# Mutations in a helical minibinder against a lipopolysaccharide-assembly protein

The binder covers a patch of strands, neighboring loops and the start of a helix on a lipopolysaccharide-assembly protein from *Candidatus* Ornithobacterium hominis. This surface mixes hydrophobic side chains with amides, exposed backbone and charged groups. All structures and binding outcomes described here are model predictions rather than measurements.

Target sequence: MLFWNCYTFTGSSLDERYQTVNIMMFPNYAPLQNPKLSQQFTEDLKLRFDQRTRMSLTNTDEANIIISGEITNYNVTPVNIVSGDRAAKNRLTITIKVDYINNVEEDKGFTKSYSQYEDFEANQSLDMVEDEMVQEINQKLIDLIYNDIVADW

Starting binder, 71 residues: SSPEYRMALLAQLTRNSFPAYGENLKERKEAADAGDDEEVAEIDKVNEGIAKSVEMSIEDFQRAYQRWLAQ

Here is the predicted structure of the unmutated complex.
């Protein structure tokens, strides 16, 4: 009875030893602190694991895997423009350090920094486009992080 | 977002834009000296875009650039 209401299969090649995941809040330690980023990234990462695996989210250090880390950079800068191509663009870059502990296969844990960006036209107000770009950057970061963690499952 | 965060975000982009603006001004002078009016106009368009992205007039942006150089 409970079995029938529990799962949408995602096609994951999940090893059955991986049943629980603890995804801790990612604090924002970037010099420039977007006030929404920590919560948005953390919740979107949790959602990716909840939607794509059979794993249960937990709050214990005894979880089969533990994912933590921090936001380390948030930087907006122009893309340098050289003669010939005059499209003025700016780039928003987010960098996140991830600490992955594997309590099932202890040699599979790692610490790795991830950096992704979105470009926007110089004639666009950053205030107008920032939220959409952050959402897109977070999904690109989460794609890389998720794939790195689940690659050998 | 808070007014303080918004000001910090725009200030970061403004400061980060000054080196590229300086290079564009050098290229503009070279184009002007060569009589290349079309290139001058294209560079002016790019520079107006830089100022717009930080919500400044080009005149205010140029003044901010000069203050940055004076440091």
């Amino acid at each position: 009875m409970l079995f029938w209401n529990c799962y949408t299969f995602t096609g994951s090649s999940l090893d059955e030893r991986y049943q629980t995941v603890n995804i801790m809040m990612f604090p924002n330690y970037a010099p420039l602190q977007n006030p929404k980023l920590s919560q948005q990234f953390t919740e979107d990462l949790k959602l990716r694991f909840d939607q794509r695996t059979r794993m249960s989210l937990t709050n214990t250090d005894e979880a089969n895997i533990i994912i933590s880390g921090e936001i380390t950079n948030y930087n907006v800068t122009p893309v340098n423009i050289v003669s010939g191509d005059r499209a003025a663009k700016n780039r928003l870059t987010i960098t996140i350090k991830v600490d992955y502990i594997n309590n099932v296969e202890e040699d599979k844990g790692f610490t790795k920094s991830y950096s992704q960006y979105e470009d926007f036209e110089a004639n666009q107000s950053l205030d107008m486009v920032e939220d959409e770009m952050v959402q897109e950057i977070n999904q690109k970061l989460i794609d890389l992080i998720y794939n790195d963690i689940v690659a050998d499952w | 977002s808070s007014p303080e965060y918004r000001m910090a975000l725009l200030a970061q982009l403004t400061r980060n834009s000054f080196p590229a603006y300086g290079e564009n001004l050098k290229e503009r002078k070279e184009a002007a000296d060569a009589g290349d009016d079309e290139e001058v106009a294209e560079i002016d368009k790019v520079n107006e875009g830089i100022a717009k992205s930080v919500e400044m007039s080009i005149e205010d942006f140029q003044r901010a650039y000069q203050r940055w150089l004076a440091q």

The binder's first helix lays Tyr5, Leu9, Gln12, Leu13 and Asn16 across the target's loop at Leu32–Pro35 and strand at Tyr74–Thr77. Its second helix reaches target Arg86, Asn90, Ala122 and Asn123. Each design mutates the parent sequence, meaning the best binder up to that point, and is compared with it.

## Design 1: serine 2 to proline and lysine 52 to isoleucine

It seems from the prediction that serine 2 to proline and lysine 52 to isoleucine together favor binding. In the binder's opening loop, Ser2 has no stable contact, whereas Pro2 rests against target Pro35. On the second helix, Ile52 lies against target Asn123 as the lysine does, but without a charge. Binder Ile43 also meets target Arg86. Added nonpolar contact may explain the gain, although neither mutation can be credited alone. Both are carried forward.

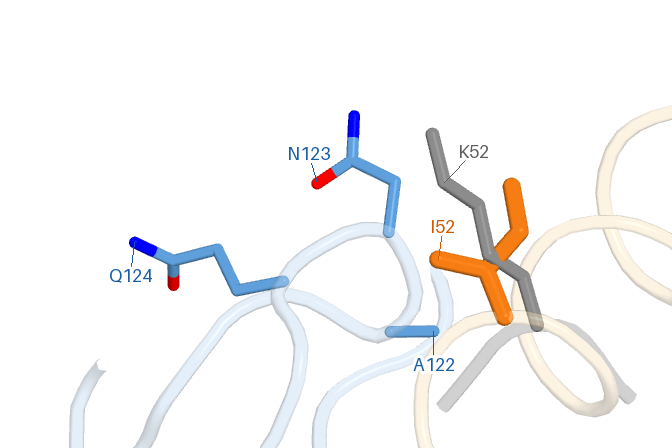
Lysine 52 to isoleucine beside target Ala122, Asn123 and Gln124, with the old side chain gray, the new one orange and target residues blue. These views use one predicted model apiece and draw its polar contacts as dashes; a bond that most other predictions lack is treated as absent in the text.

## Design 2: leucine 9 to valine and leucine 13 to glutamate

With leucine 9 to valine and leucine 13 to glutamate, predicted affinity is far lower than the parent's. In the parent's first helix, Leu9 touches target Leu32 and Leu126, and Leu13 touches target Val76, Thr77 and Asn90. The variant cannot be placed reliably on the target. Valine may be too short, or glutamate costly to bury against Val76. The parent is retained.

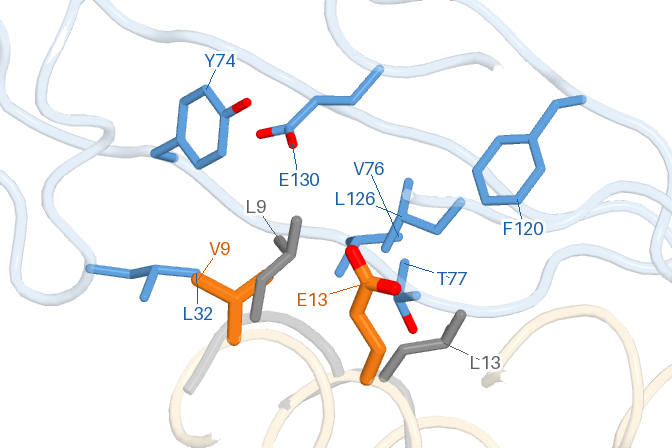
Leucine 9 to valine and leucine 13 to glutamate, overlaid on the parent's pose near target Leu32, Val76, Thr77 and Leu126.

## Design 3: glutamine 62 to arginine

Following glutamine 62 to arginine, the target is expected to be bound about as well as by the parent. Neither side chain at this second-helix position makes a lasting target contact, so the added charge has no evident partner. The mutation is not adopted here.

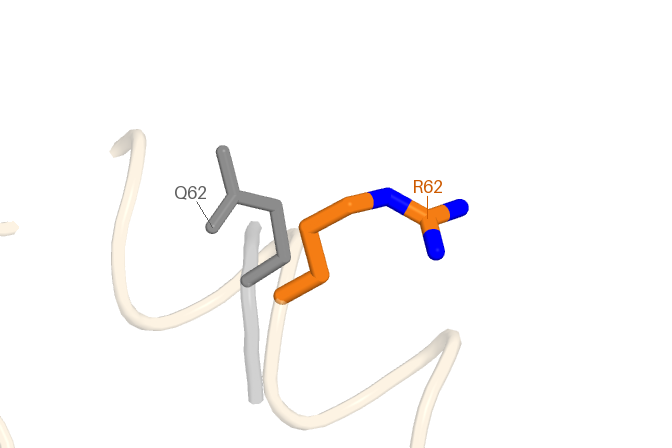
Glutamine 62 to arginine, with no target residue close enough to draw.

## Design 4: arginine 6 to tyrosine

According to the prediction, the arginine 6 to tyrosine variant binds much like the parent. The first helix gives up a salt bridge to target Asp127, and the tyrosine instead lies against target Leu126 and Asp127. Binder Leu9 gains contact with target Val76, while several second-helix contacts lapse. New packing plausibly offsets these losses. Arg6 stays.

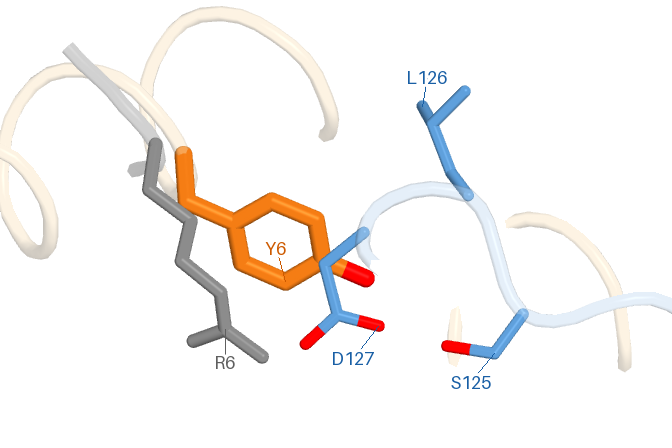
Arginine 6 to tyrosine beside target Ser125, Leu126 and Asp127.

## Design 5: leucine 10 to phenylalanine and glutamine 12 to phenylalanine

When leucine 10 to phenylalanine and glutamine 12 to phenylalanine are introduced, modelled binding is greatly weakened. In the parent's first helix, Leu10 has no regular target partner, but Gln12 touches target Leu32 and hydrogen-bonds to target Asn75 and the Val76 backbone. No dependable pose emerges for the variant. A phenyl ring cannot form those bonds, making position 12 the likelier cause, though it is not isolated. Both mutations are dropped.

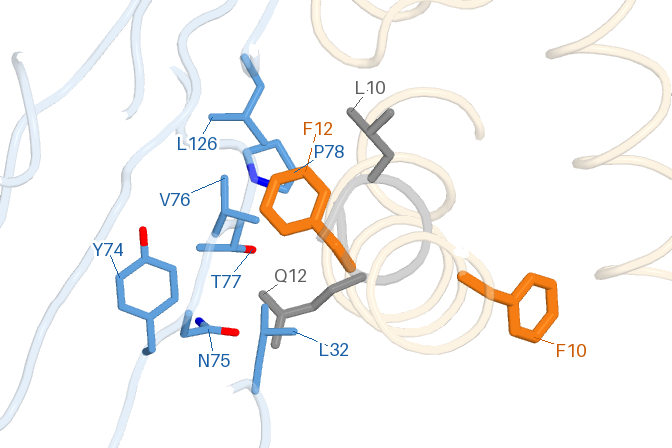
Leucine 10 and glutamine 12 to phenylalanine, overlaid on the parent's pose near target Leu32, Tyr74, Asn75 and Val76.

## Design 6: methionine 56 to leucine

Methionine 56 to leucine is computed to give much tighter binding. Met56, on the second helix, has no persistent contact, whereas Leu56 settles against target Asn123. Binder Ile50 now meets target Pro78, and binder Asp60 hydrogen-bonds to target Ser125 while approaching the like-charged Asp127. A few contacts go, including the bond from binder Gln12 to target Asn75. The branched, less flexible leucine may seat the helix better against this loop. This design becomes the parent.

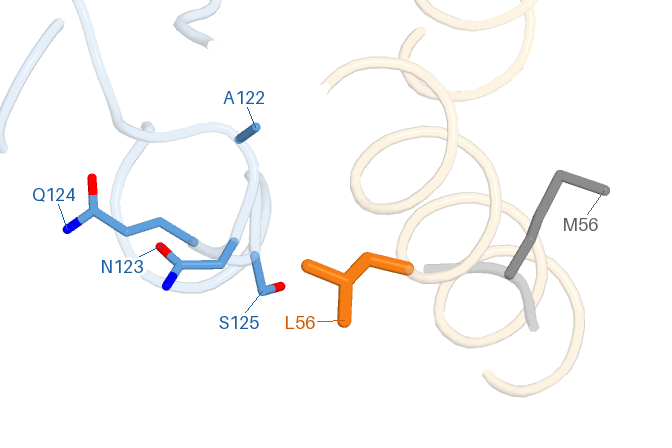
Methionine 56 to leucine beside the target loop from Ala122 to Ser125.

## Design 7: glutamate 39 to aspartate and lysine 45 to glutamate

In the model, glutamate 39 to aspartate with lysine 45 to glutamate appears highly unfavorable to binding. Both sit on the second helix. The shorter Asp39 loses the salt bridge to target Arg86, although binder Glu42 forms one instead. Lys45 only grazes target Asp85 and Ala88, and Glu45 has no stable contact. Binder Ile50, Leu56 and Asp60 lose the packing and hydrogen bond gained in design 6. Extra negative charge near target Asp85 might disturb the helix's seating, but the cause is unresolved. The parent stands.

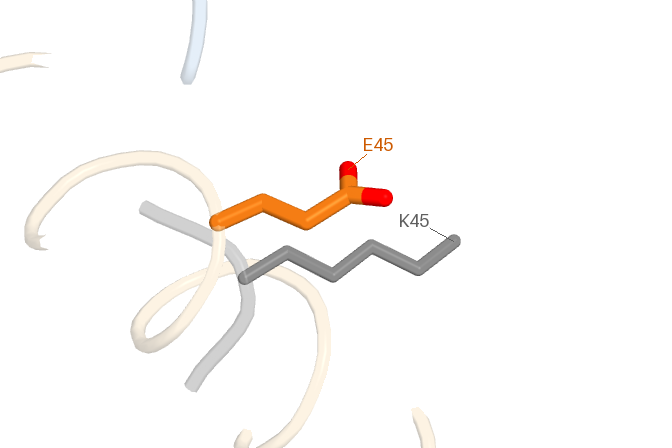
Lysine 45 to glutamate, with the parent laid onto the new pose and no target residue near enough to draw.

## Design 8: alanine 8 to valine and leucine 13 to tyrosine

With alanine 8 to valine and leucine 13 to tyrosine, computed affinity falls far below the parent's. Val8 fits against target Leu32, which Ala8 only brushes. Tyr13 still touches target Val76 and Asn90, exchanges Thr77 for Phe120, and hydrogen-bonds to Asn90. However, binder Gln12 loses target Leu32 and the Val76 backbone, and binder Pro2 leaves target Pro35. The larger side chains may push the first helix out of position despite their new contacts. Neither is kept.

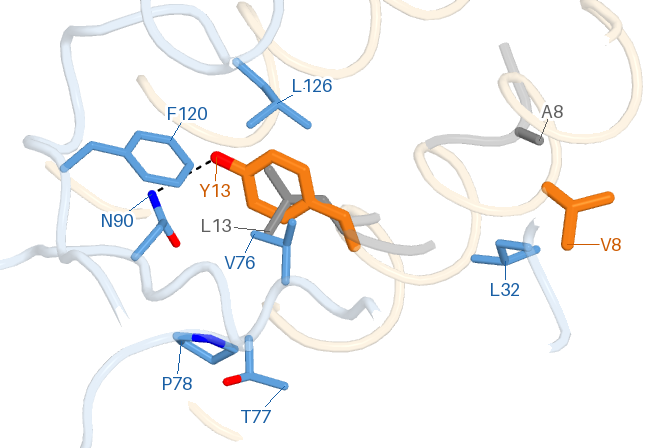
Alanine 8 to valine and leucine 13 to tyrosine near target Leu32, Val76, Asn90 and Phe120.

## Design 9: arginine 6 to histidine and asparagine 24 to aspartate

Following arginine 6 to histidine and asparagine 24 to aspartate, the target is expected to be bound less well. Arg6 lies against target Asp127, while His6 scarcely reaches Asp127 or Glu130. Position 24, further along the first helix, only skims target Asn80 in either form. Binder Ile50 also leaves target Pro78. Histidine may lack the reach of arginine or tyrosine, but the aspartate could contribute too. The parent is unchanged.

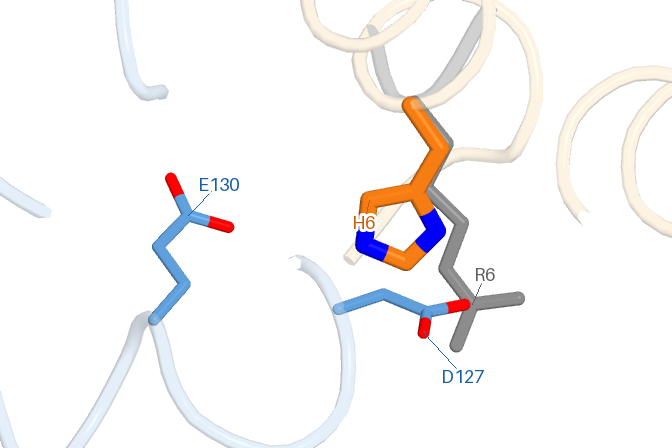
Arginine 6 to histidine beside target Asp127 and Glu130.

## Design 10: aspartate 60 to serine

The aspartate 60 to serine variant is predicted to bind about as well as the parent. On the second helix, Asp60 hydrogen-bonds to target Ser125 but sits against the negative Asp127. Ser60 makes only glancing contact with either. The lost bond and the relieved repulsion may cancel. Asp60 remains.

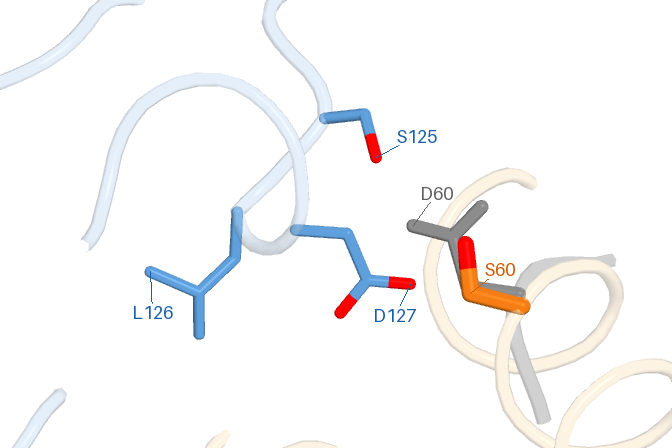
Aspartate 60 to serine beside target Ser125, Leu126 and Asp127.

## Design 11: asparagine 16 to leucine

When asparagine 16 to leucine is introduced, predicted binding is weakened. Asn16 hydrogen-bonds from the first helix to target Asn75 and the Val76 backbone, and touches Thr77. Leucine is similar in size but offers only packing, against target Thr77 and Pro78. The binder shifts, and its Tyr5 loses target Leu32 and the hydrogen bond to Tyr74. The amide probably helps align the helix with the strand, and it is retained.

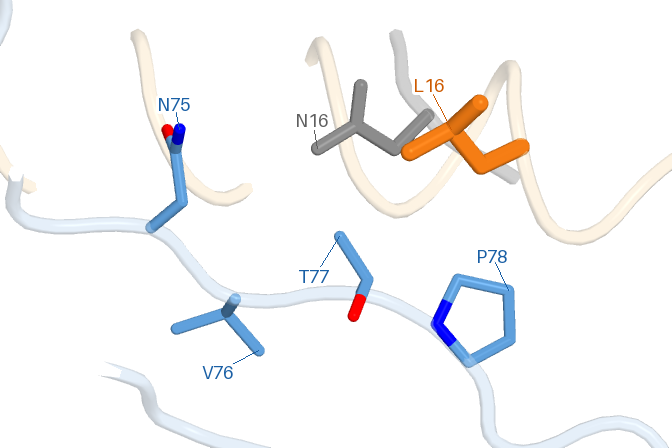
Asparagine 16 to leucine along the target strand from Asn75 to Pro78.

## Design 12: aspartate 60 to asparagine

For aspartate 60 to asparagine, computed binding is essentially unaltered. Asn60 preserves the hydrogen bond to target Ser125 and removes the like charge beside Asp127, but no longer rests on that residue. Together with the serine result, this suggests a tolerant position where charge matters little. The parent is kept.

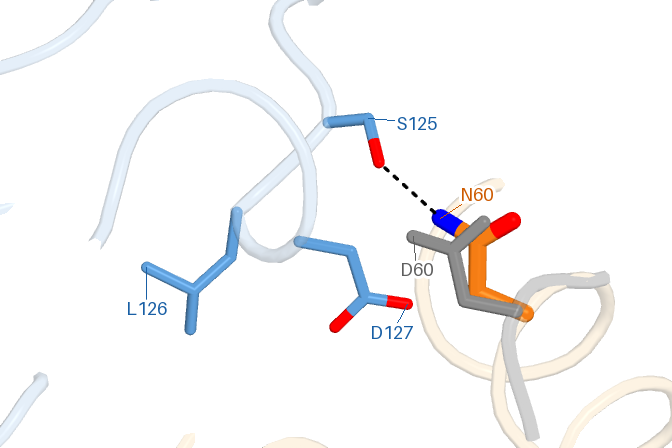
Aspartate 60 to asparagine next to target Ser125, Leu126 and Asp127.

## Design 13: glutamate 42 to glutamine

Glutamate 42 to glutamine seems inconsequential for predicted binding. Glu42, on the second helix, is near the like-charged target Asp85. Neutral Gln42 lies against target Arg86 and hydrogen-bonds to its backbone. The apparently better match brings no clear benefit, perhaps because water competes for these loop contacts. It is not carried forward.

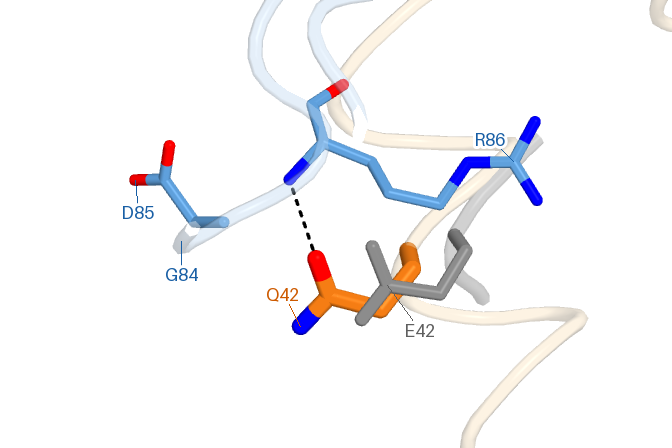
Glutamate 42 to glutamine beside target Gly84, Asp85 and Arg86.

## Design 14: glutamine 62 to arginine

With glutamine 62 to arginine, now in a parent containing Leu56, modelled affinity is higher. Position 62 again has no stable target contact. Elsewhere, binder Gln12, Ser53 and Asp60 gain hydrogen bonds to target Asn75, the Ala122 backbone and the Asp127 backbone, respectively, while binder Leu13 loses its packing. Any effect is presumably indirect, and the contacts do not explain the difference from design 3. Arg62 joins the parent sequence.

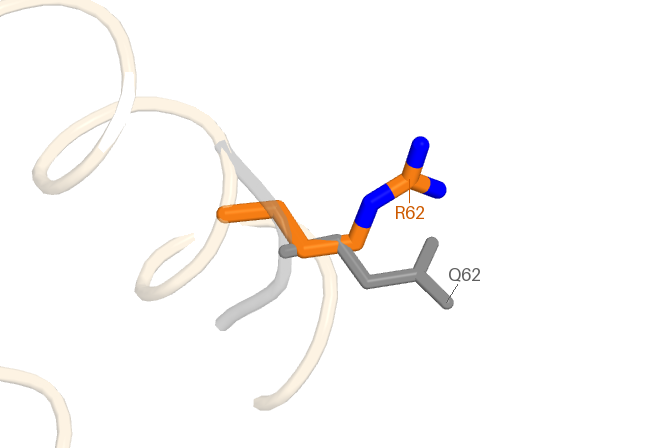
Glutamine 62 to arginine, with no target residue within drawing range.

## Design 15: isoleucine 43 to leucine

Following isoleucine 43 to leucine, the target should, in the model, be bound about as well as before. Both isomers make only marginal contact from the second helix to target Arg86, so their different branching probably matters little. Ile43 stays.

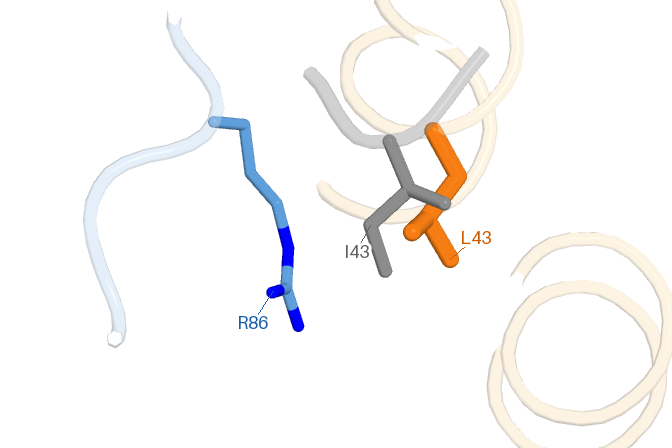
Isoleucine 43 to leucine near target Arg86.

## Design 16: glutamate 39 to asparagine

According to the prediction, glutamate 39 to asparagine makes no appreciable difference to binding. The salt bridge to target Arg86 gives way to a faint contact. That bridge therefore appears dispensable, and its loss alone is unlikely to explain design 7. The parent is retained.

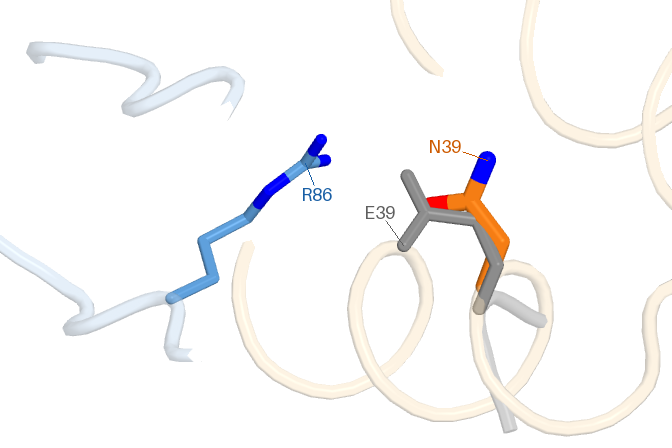
Glutamate 39 to asparagine near target Arg86.

## Design 17: glutamine 12 to asparagine and arginine 67 to tyrosine

When glutamine 12 to asparagine and arginine 67 to tyrosine are introduced, computed binding is greatly weakened. The shorter Asn12 keeps its contact with target Leu32 and its bonds to Asn75 and the Val76 backbone, but loses the Tyr74 backbone bond and the packing on Asn75. Late in the second helix, Arg67 forms a salt bridge with target Asp127, whereas Tyr67 finds no partner. Binder Leu13 regains its packing, while binder Ser53, Leu56 and Asp60 each lose a contact. Either mutation could be responsible, and neither is kept.

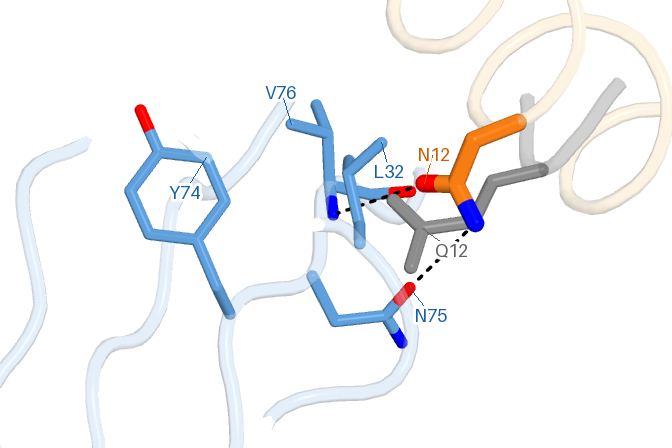
Glutamine 12 to asparagine beside target Leu32, Tyr74, Asn75 and Val76.

## The final binder and what the target favors

The best sequence overall is design 14, which differs from the start by Pro2, Ile52, Leu56 and Arg62. It is predicted to bind far better than the starting binder, with a confidently modelled interface.

Final binder: SPPEYRMALLAQLTRNSFPAYGENLKERKEAADAGDDEEVAEIDKVNEGIAISVELSIEDFRRAYQRWLAQ

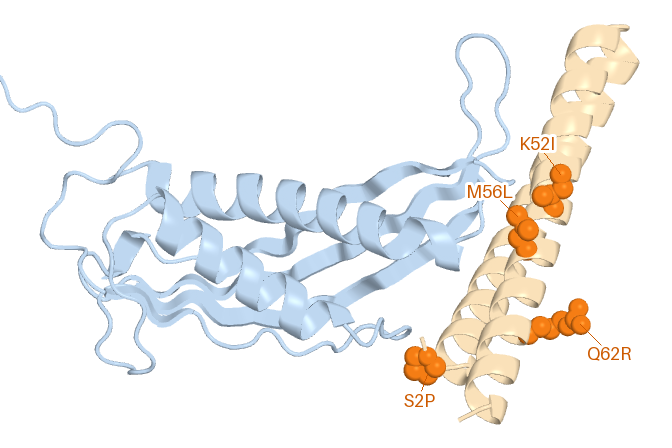
The final complex, with the target pale blue, the binder pale orange and side chains that differ from the start shown as orange spheres.

On the first helix, the predictions favor nonpolar packing combined with amides. Binder Tyr5 covers target Leu32–Pro35 and hydrogen-bonds to Asn34, Tyr74 and Glu130, and binder Leu9 meets target Leu32 and Leu126, although neither is tested alone. Binder Gln12 and Asn16 bond to target Asn75 and the strand's backbone. The evidence for an amide is direct at position 16 and rests on paired mutations at position 12.

On the second helix, they favor branched hydrophobic residues against target Asn123, most clearly Leu56, with Ile52 alongside. Binder Ile50 covers target Pro78, and binder Ser53 bonds to target Asn90 and the Ala122 backbone. Target Asp127 pairs with binder Arg6 and Arg67, though tyrosine serves about as well at position 6. Arg62 helps only in the later background. Binder positions 39, 42, 43 and 60 tolerate the single mutations tried.

The predictions argue against leucine at binder position 16. Less certainly, because these come in pairs, they disfavor shortening Leu9, charge or bulk at 13, phenylalanine or asparagine at 12, histidine at 6, glutamate at 45 and removal of Arg67. Above all, they disfavor changes that unseat either helix, even when the new side chain gains contacts of its own.